# A minibinder on the helical face of a Fis family regulator

The surface this binder covers is mostly helix: a stretch of alanine, leucine, isoleucine and serine side chains, with charged residues around its edges. It belongs to a Fis family transcriptional regulator from Burkholderia sp. 8Y. The 64-residue minibinder meets it with two helices and the loop between them.

Target sequence: MLLPLPIETASKMSLAIHIALAACRREGSGTAYQFNELLRVLYMTLFLQENGFGALPLELYARAEKNLNGCLSRGKQGDHWFIDAETAAVLEQVLRLHDEQLRRITNRDLTAARERLEGFIKSARVSPLPDEVRLAVLEVQANSRPS

Starting binder: GREERKQRAKVFLREVVRGNGDKMSDFSEEDVDRLVRSQPKFMAAQFGVTKEDLHEVMMELHAE

This is the structural model for those sequences.
Amino acid sequence: MLLPLPIETASKMSLAIHIALAACRREGSGTAYQFNELLRVLYMTLFLQENGFGALPLELYARAEKNLNGCLSRGKQGDHWFIDAETAAVLEQVLRLHDEQLRRITNRDLTAARERLEGFIKSARVSPLPDEVRLAVLEVQANSRPS
Amino acid sequence: GREERKQRAKVFLREVVRGNGDKMSDFSEEDVDRLVRSQPKFMAAQFGVTKEDLHEVMMELHAE
């Protein structure tokens, strides 16, 4: 667990998530599985950052989360699984950091972050992000432009 | 040699794309360019291919 990730594993993880983003940018192409993988990677990137790998602002994570949850809701209602250009740009910043993490972390780092993710998924919490950050992002978007 | 390394990278890339339920030919050239830019360090480390080799392989997959 103190060894670096095998390069084949890191390469596959990176390629798979970039493909998922590209697929979800084409209307009618993305799947629920790919959307959920993007959300999982968002949270994994956050957890690894909290362990010392990266320094993206928490606001960026909260914006990505909100936008992905919006896409998820539409997909569950029978609409296409689609990510707009603004959301894609935010996710590309996250994925750039994620790729750096995959090249730097050990198996121990990855396992610890996966255990945090699993604990969150089993909990009653709706987000691993601080409530004040999430609410600030929601308030800004609600005040910026009516839908 | 170089062609053997490129072929191994191509097989790997095709299999990962297929495993996600996709085909490289379904993506726009812009999306393929983004994929190429994300992968050079990984592909160099794993297969010993250059960025130019990776671009050729990705475009071959895109054309399938």

All structures here are computed, and the effect of each substitution is inferred from the modelled interface, not measured. Each candidate is made from the best design so far, called the baseline, and compared with it.

## The binder's loop and the far end of helix 2

Is binding gained or reduced with F27->Y? Reduced, according to the prediction. The binder's F27 lies in the loop, against the target's I19, A22 and A23. With tyrosine, no reliable binding arrangement emerges. The added hydroxyl may be a poor match for a patch that offers only hydrocarbon side chains.

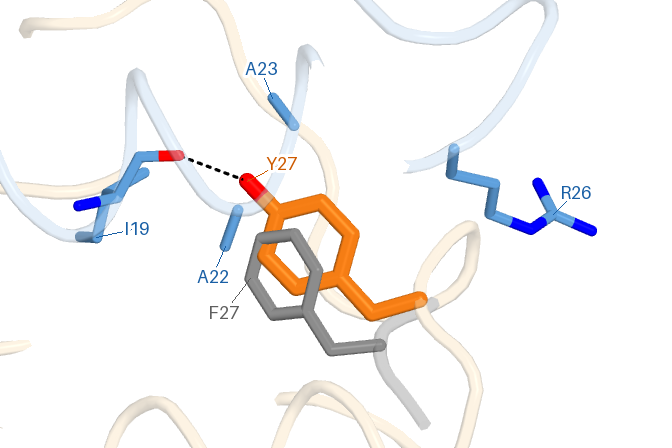
F27->Y beside the target's I19, A22, A23 and R26, with the old side chain gray, the new one orange and target residues blue. These views use one predicted model apiece and draw its polar contacts as dashes; the text counts only contacts that most of the models share.

Is the binder improved by Q46->W? It appears not; predicted binding worsens sharply. Q46, in binder helix 2, rests on the target's I7 and E8 and hydrogen-bonds to its S11. Tryptophan may be unable to replace that polar contact, though the variant's placement is too uncertain to tell.

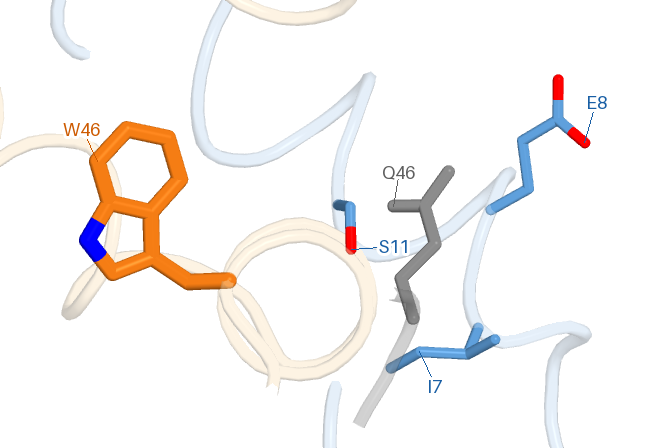
Q46->W laid onto the earlier design's pose, near the target's I7, E8 and S11.

Would F27->M be worth making? Probably not; binding is predicted to fall steeply. Methionine keeps the binder's loop position nonpolar, yet the complex is no longer modelled with confidence. The patch around the target's I19, A22 and A23 seems to need a particular shape as well as hydrophobicity.

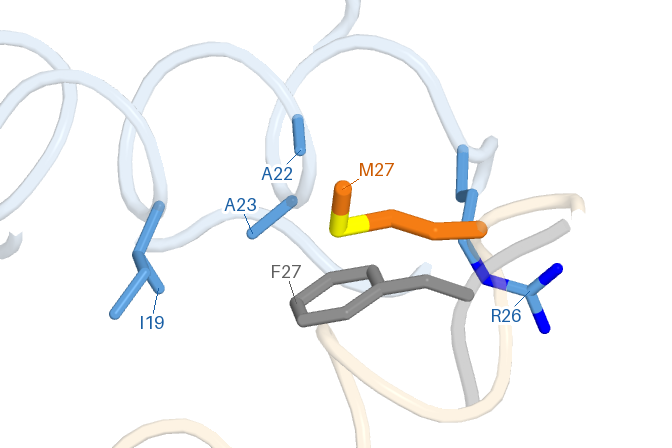
F27->M laid onto the earlier design's pose, near the target's I19, A22, A23 and R26.

Is the Q46->Y variant going to bind the target worse? Yes, much worse in the prediction. Tyrosine replaces the flexible amide that reaches the target's S11 with a rigid ring, and this candidate finds no dependable pose. That leaves no new contacts from which to read a cause.

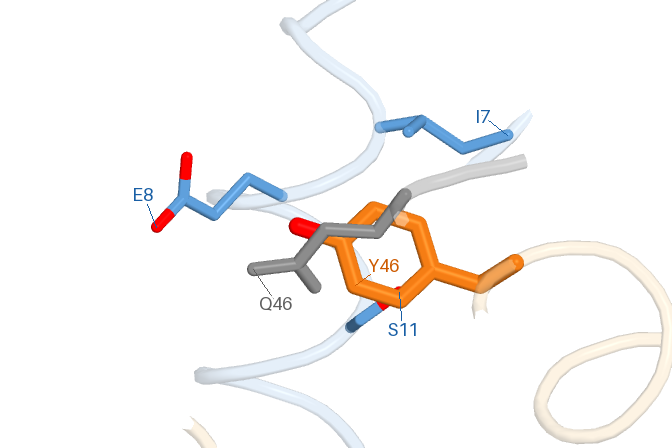
Q46->Y beside the target's I7, E8 and S11.

## Binder helix 1

Is the effect of V16->W on affinity positive, negative, or null? Strongly negative, as computed. The binder's small V16 sits against the target's L15, and with tryptophan there the docking becomes uncertain. Plausibly, the large indole does not fit between the helices.

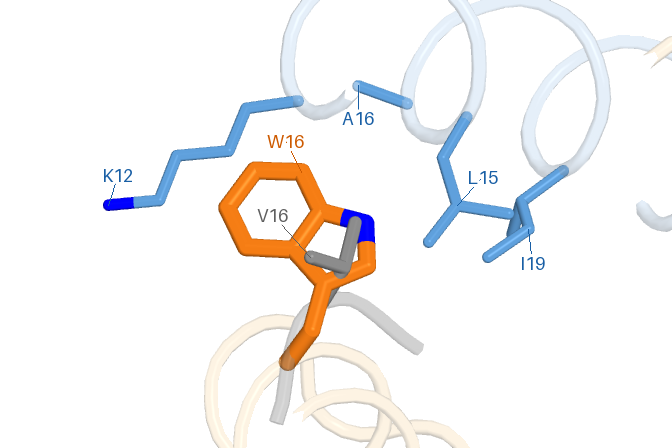
V16->W beside the target's K12, L15, A16 and I19.

Does N20->Q gain binding or reduce it? A large gain is predicted. The binder's N20 touches the target's A16, while glutamine, one methylene longer, also reaches I19. That extra reach probably covers more of the nonpolar surface.

Other contacts shift too. The binder's D31 forms a salt bridge with target R26, and binder S38 hydrogen-bonds to target H18. Meanwhile, binder R34 loses its salt bridge to target E92, and binder Q39 lets go of target S14 and L15. This candidate becomes the baseline.

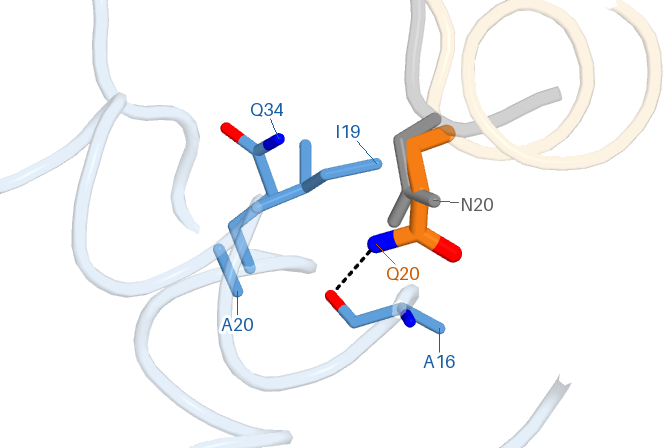
N20->Q beside the target's A16, I19, A20 and Q34.

## Along both binder helices

Does Q46->M improve the binder? It appears not; modelled binding is far weaker. In this baseline, Q46 touches the target's I7 and hydrogen-bonds to S11. Methionine lies against I7, E8 and S11 but cannot make the same bond, which suggests that nonpolar contact alone is a poor exchange here. The salt bridge from binder D31 to target R26 also disappears.

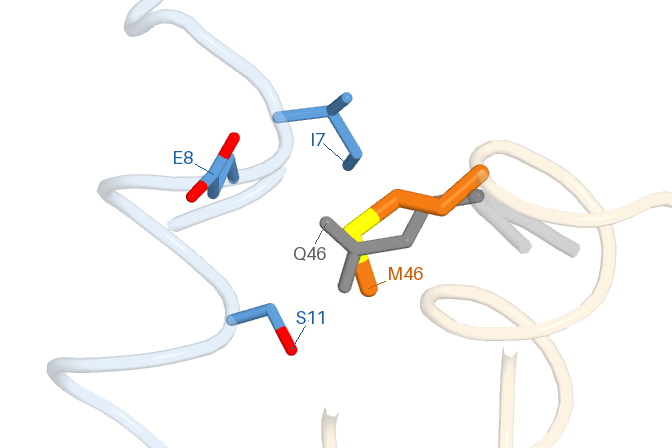
Q46->M beside the target's I7, E8 and S11.

Is R34->N worth a try? Probably not; a large drop in binding is predicted. The binder's R34, in helix 2, now lies against the target's R25, so removing a positive charge might seem helpful. But the shorter asparagine only grazes target E92, and the hydrogen bond from binder S38 to target H18 is lost. Arginine's length and charge may be worth more than the repulsion costs.

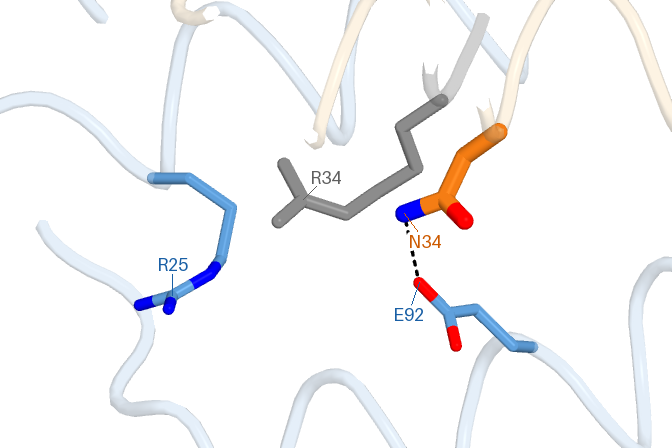
R34->N with the target's R25 and E92.

Will the L13->A variant bind worse? Yes, it is expected to bind far worse. The binder's L13, in helix 1, only brushes the target's L15, yet trimming it to alanine leaves no trustworthy pose. So slight a contact does not explain the loss; the leucine may support the binder's own fold.

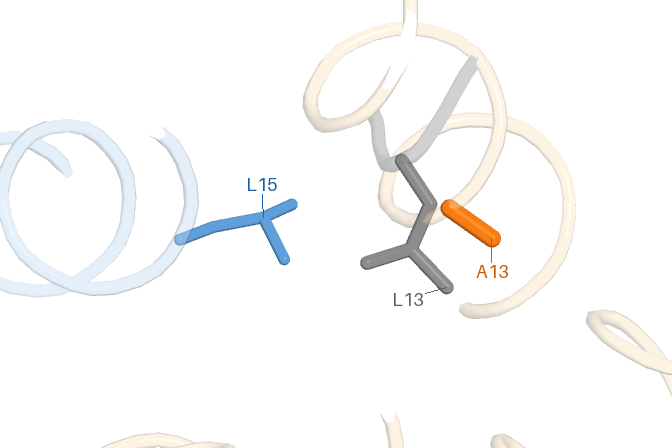
L13->A laid onto the earlier design's pose, near the target's L15.

## The loop between the binder's helices

Is the effect of D22->H on affinity positive, negative, or null? Positive, by prediction. The binder's D22 hydrogen-bonds to the target's Q34 in this baseline. Histidine keeps that bond and also lays its ring against target A23, so it probably suits a spot that is partly polar and partly nonpolar.

Binder R34 leaves target R25 and pairs with E92 again, and binder Q39 returns to target S14 and L15, although the salt bridge from binder D31 to target R26 is lost. The new baseline carries both Q20 and H22.

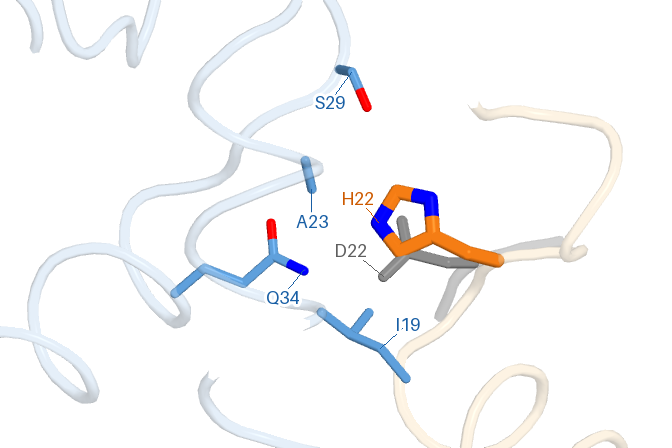
D22->H beside the target's I19, A23, S29 and Q34.

Is binding gained or reduced with F27->W? Greatly reduced, in the model. The binder's phenylalanine covers the target's A22 and A23, whereas tryptophan touches A22 and R26. Binder H22 loses its contacts with target A23 and Q34, and the salt bridge to target E92 breaks. The larger ring seems to displace the loop.

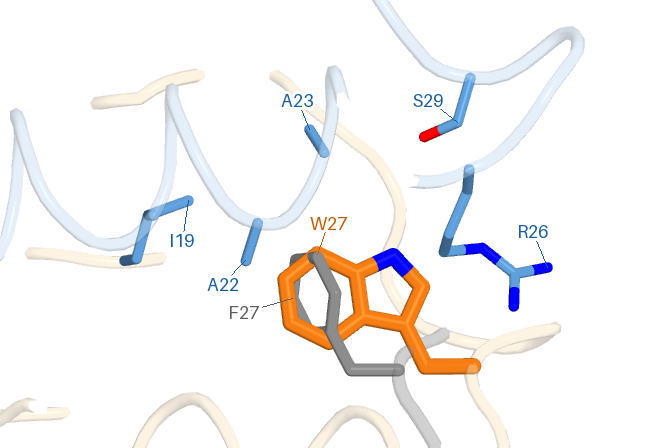
F27->W beside the target's I19, A22, A23, R26 and S29.

Is the binder improved by F27->I? It appears not; predicted binding declines heavily, and the binder has no well-defined placement. Branched isoleucine probably cannot cover the target's A22 and A23 as a flat ring does. With the tyrosine, methionine and tryptophan results, this points to a close fit for phenylalanine itself.

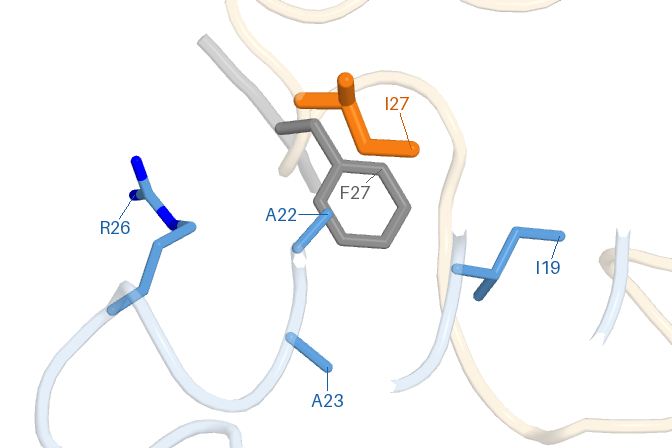
F27->I laid onto the earlier design's pose, near the target's I19, A22, A23 and R26.

## Helix 2 and the margins of the interface

Would Q39->H be worthwhile? Probably not; binding is predicted to fall. The binder's Q39 hydrogen-bonds to the target's S14 and leans on L15. Histidine keeps both and adds contact with S11. Further along helix 2, however, binder K41 parts from target R103 and binder F42 from target L102. The stiffer ring may nudge the helix, trading a local gain for losses nearby.

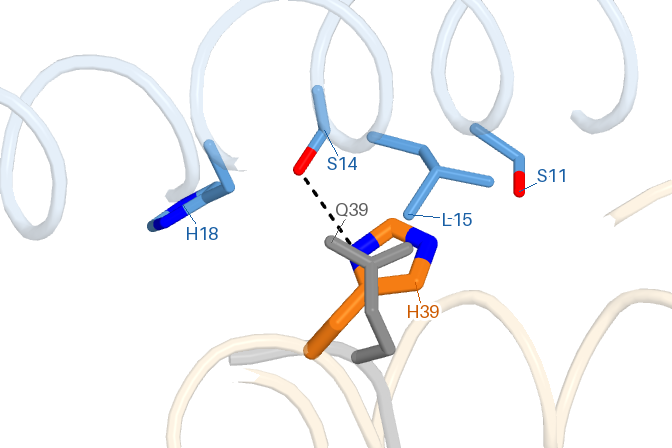
Q39->H beside the target's S11, S14, L15 and H18.

Is the P40->A variant going to bind worse? No, it is predicted to bind better. Neither proline nor alanine at this binder position keeps a steady contact with the target, but the neighboring Q39 now nestles against target S14. Proline lacks the backbone NH used in helical hydrogen bonds, so alanine may let helix 2 sit more regularly. A40 joins Q20 and H22 in the baseline.

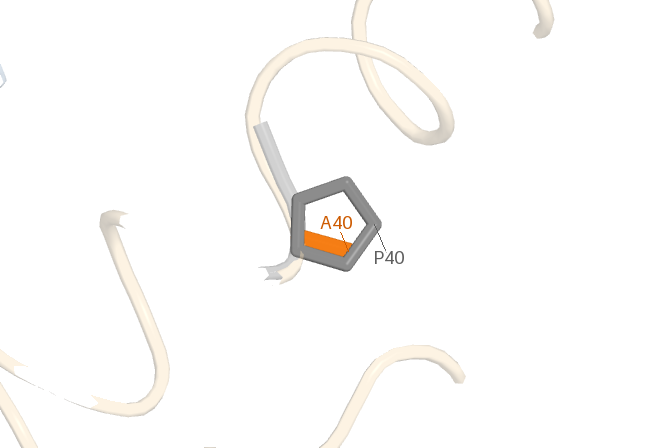
P40->A, with no target residue close enough to be drawn.

Does M24->Q have a positive, negative, or null effect on affinity? A negative one, as modelled. M24, in the binder's loop, just skims the target's I19. Glutamine makes no lasting contact, and binder L35 also loses touch with I19. Methionine may help hold together the nonpolar cluster around that target residue.

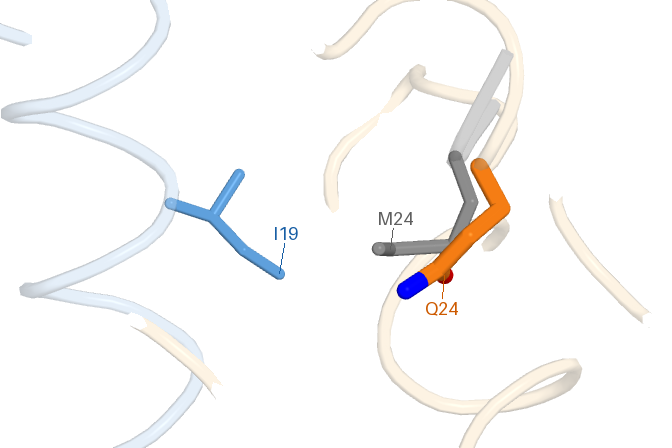
M24->Q near the target's I19.

On this baseline, is binding gained or reduced with Q46->Y? Neither; predicted binding is about the same, and the baseline keeps Q46. Tyrosine still rests on the target's I7 and E8, and a hydrogen bond to E8 replaces the one to S11, perhaps compensating for it. The same substitution fared very badly in the starting binder, so its effect depends on the rest of the sequence.

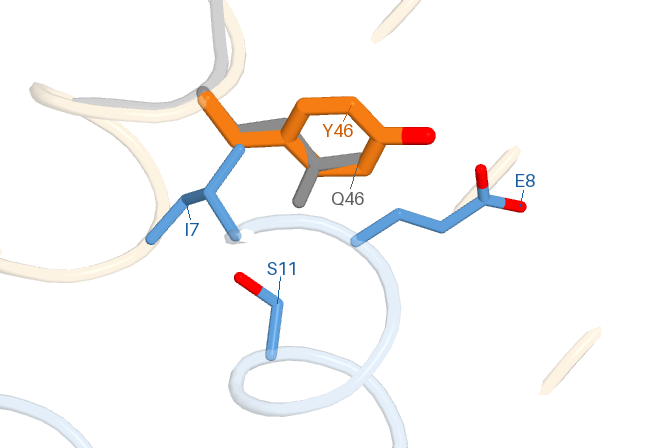
Q46->Y beside the target's I7, E8 and S11.

## What this target wants from a binder

The best design overall combines N20->Q, D22->H and P40->A. Its interface is modelled with confidence, and its predicted binding is far better than that of the starting binder.

Final binder: GREERKQRAKVFLREVVRGQGHKMSDFSEEDVDRLVRSQAKFMAAQFGVTKEDLHEVMMELHAE

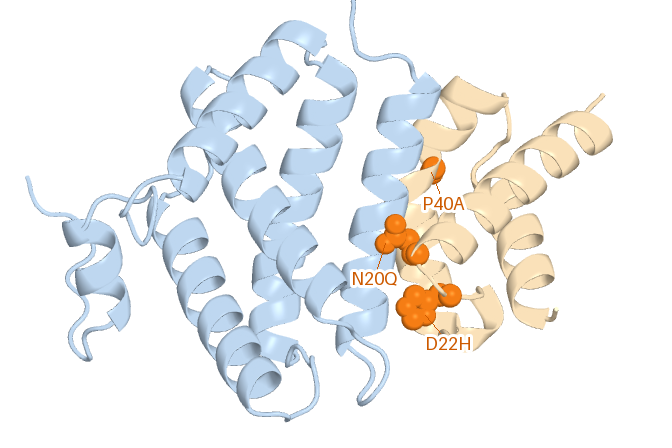
The whole final complex, with the target pale blue, the binder pale orange and the side chains that differ from the start as orange spheres.

The predictions favor close nonpolar cover of the target's L15, A16, I19, A22 and A23. On the binder, that means a small side chain such as valine at 16, the reach of glutamine at 20 and phenylalanine at 27. Binder F42 spans the target's A10, S11, S14, D99, L102 and R103, although no candidate tests its importance.

Around that core, the predictions favor side chains that make polar contacts. Binder H22 bonds to target Q34, binder R34 to target E92, and binder Q39 to target S14. Binder position 46 seems to need a hydrogen bond, from glutamine to target S11 or, in the final design's setting, from tyrosine to target E8. Positions with little direct contact count too, with leucine preferred at 13, methionine at 24 and alanine over proline at 40.

The predictions argue against tryptophan at binder positions 16, 27 and 46, every tested replacement for F27, asparagine at 34, histidine at 39 and methionine at 46. Touching more of the target is not enough: added contact seems to help when the neighboring packing and the position's own hydrogen bonds survive.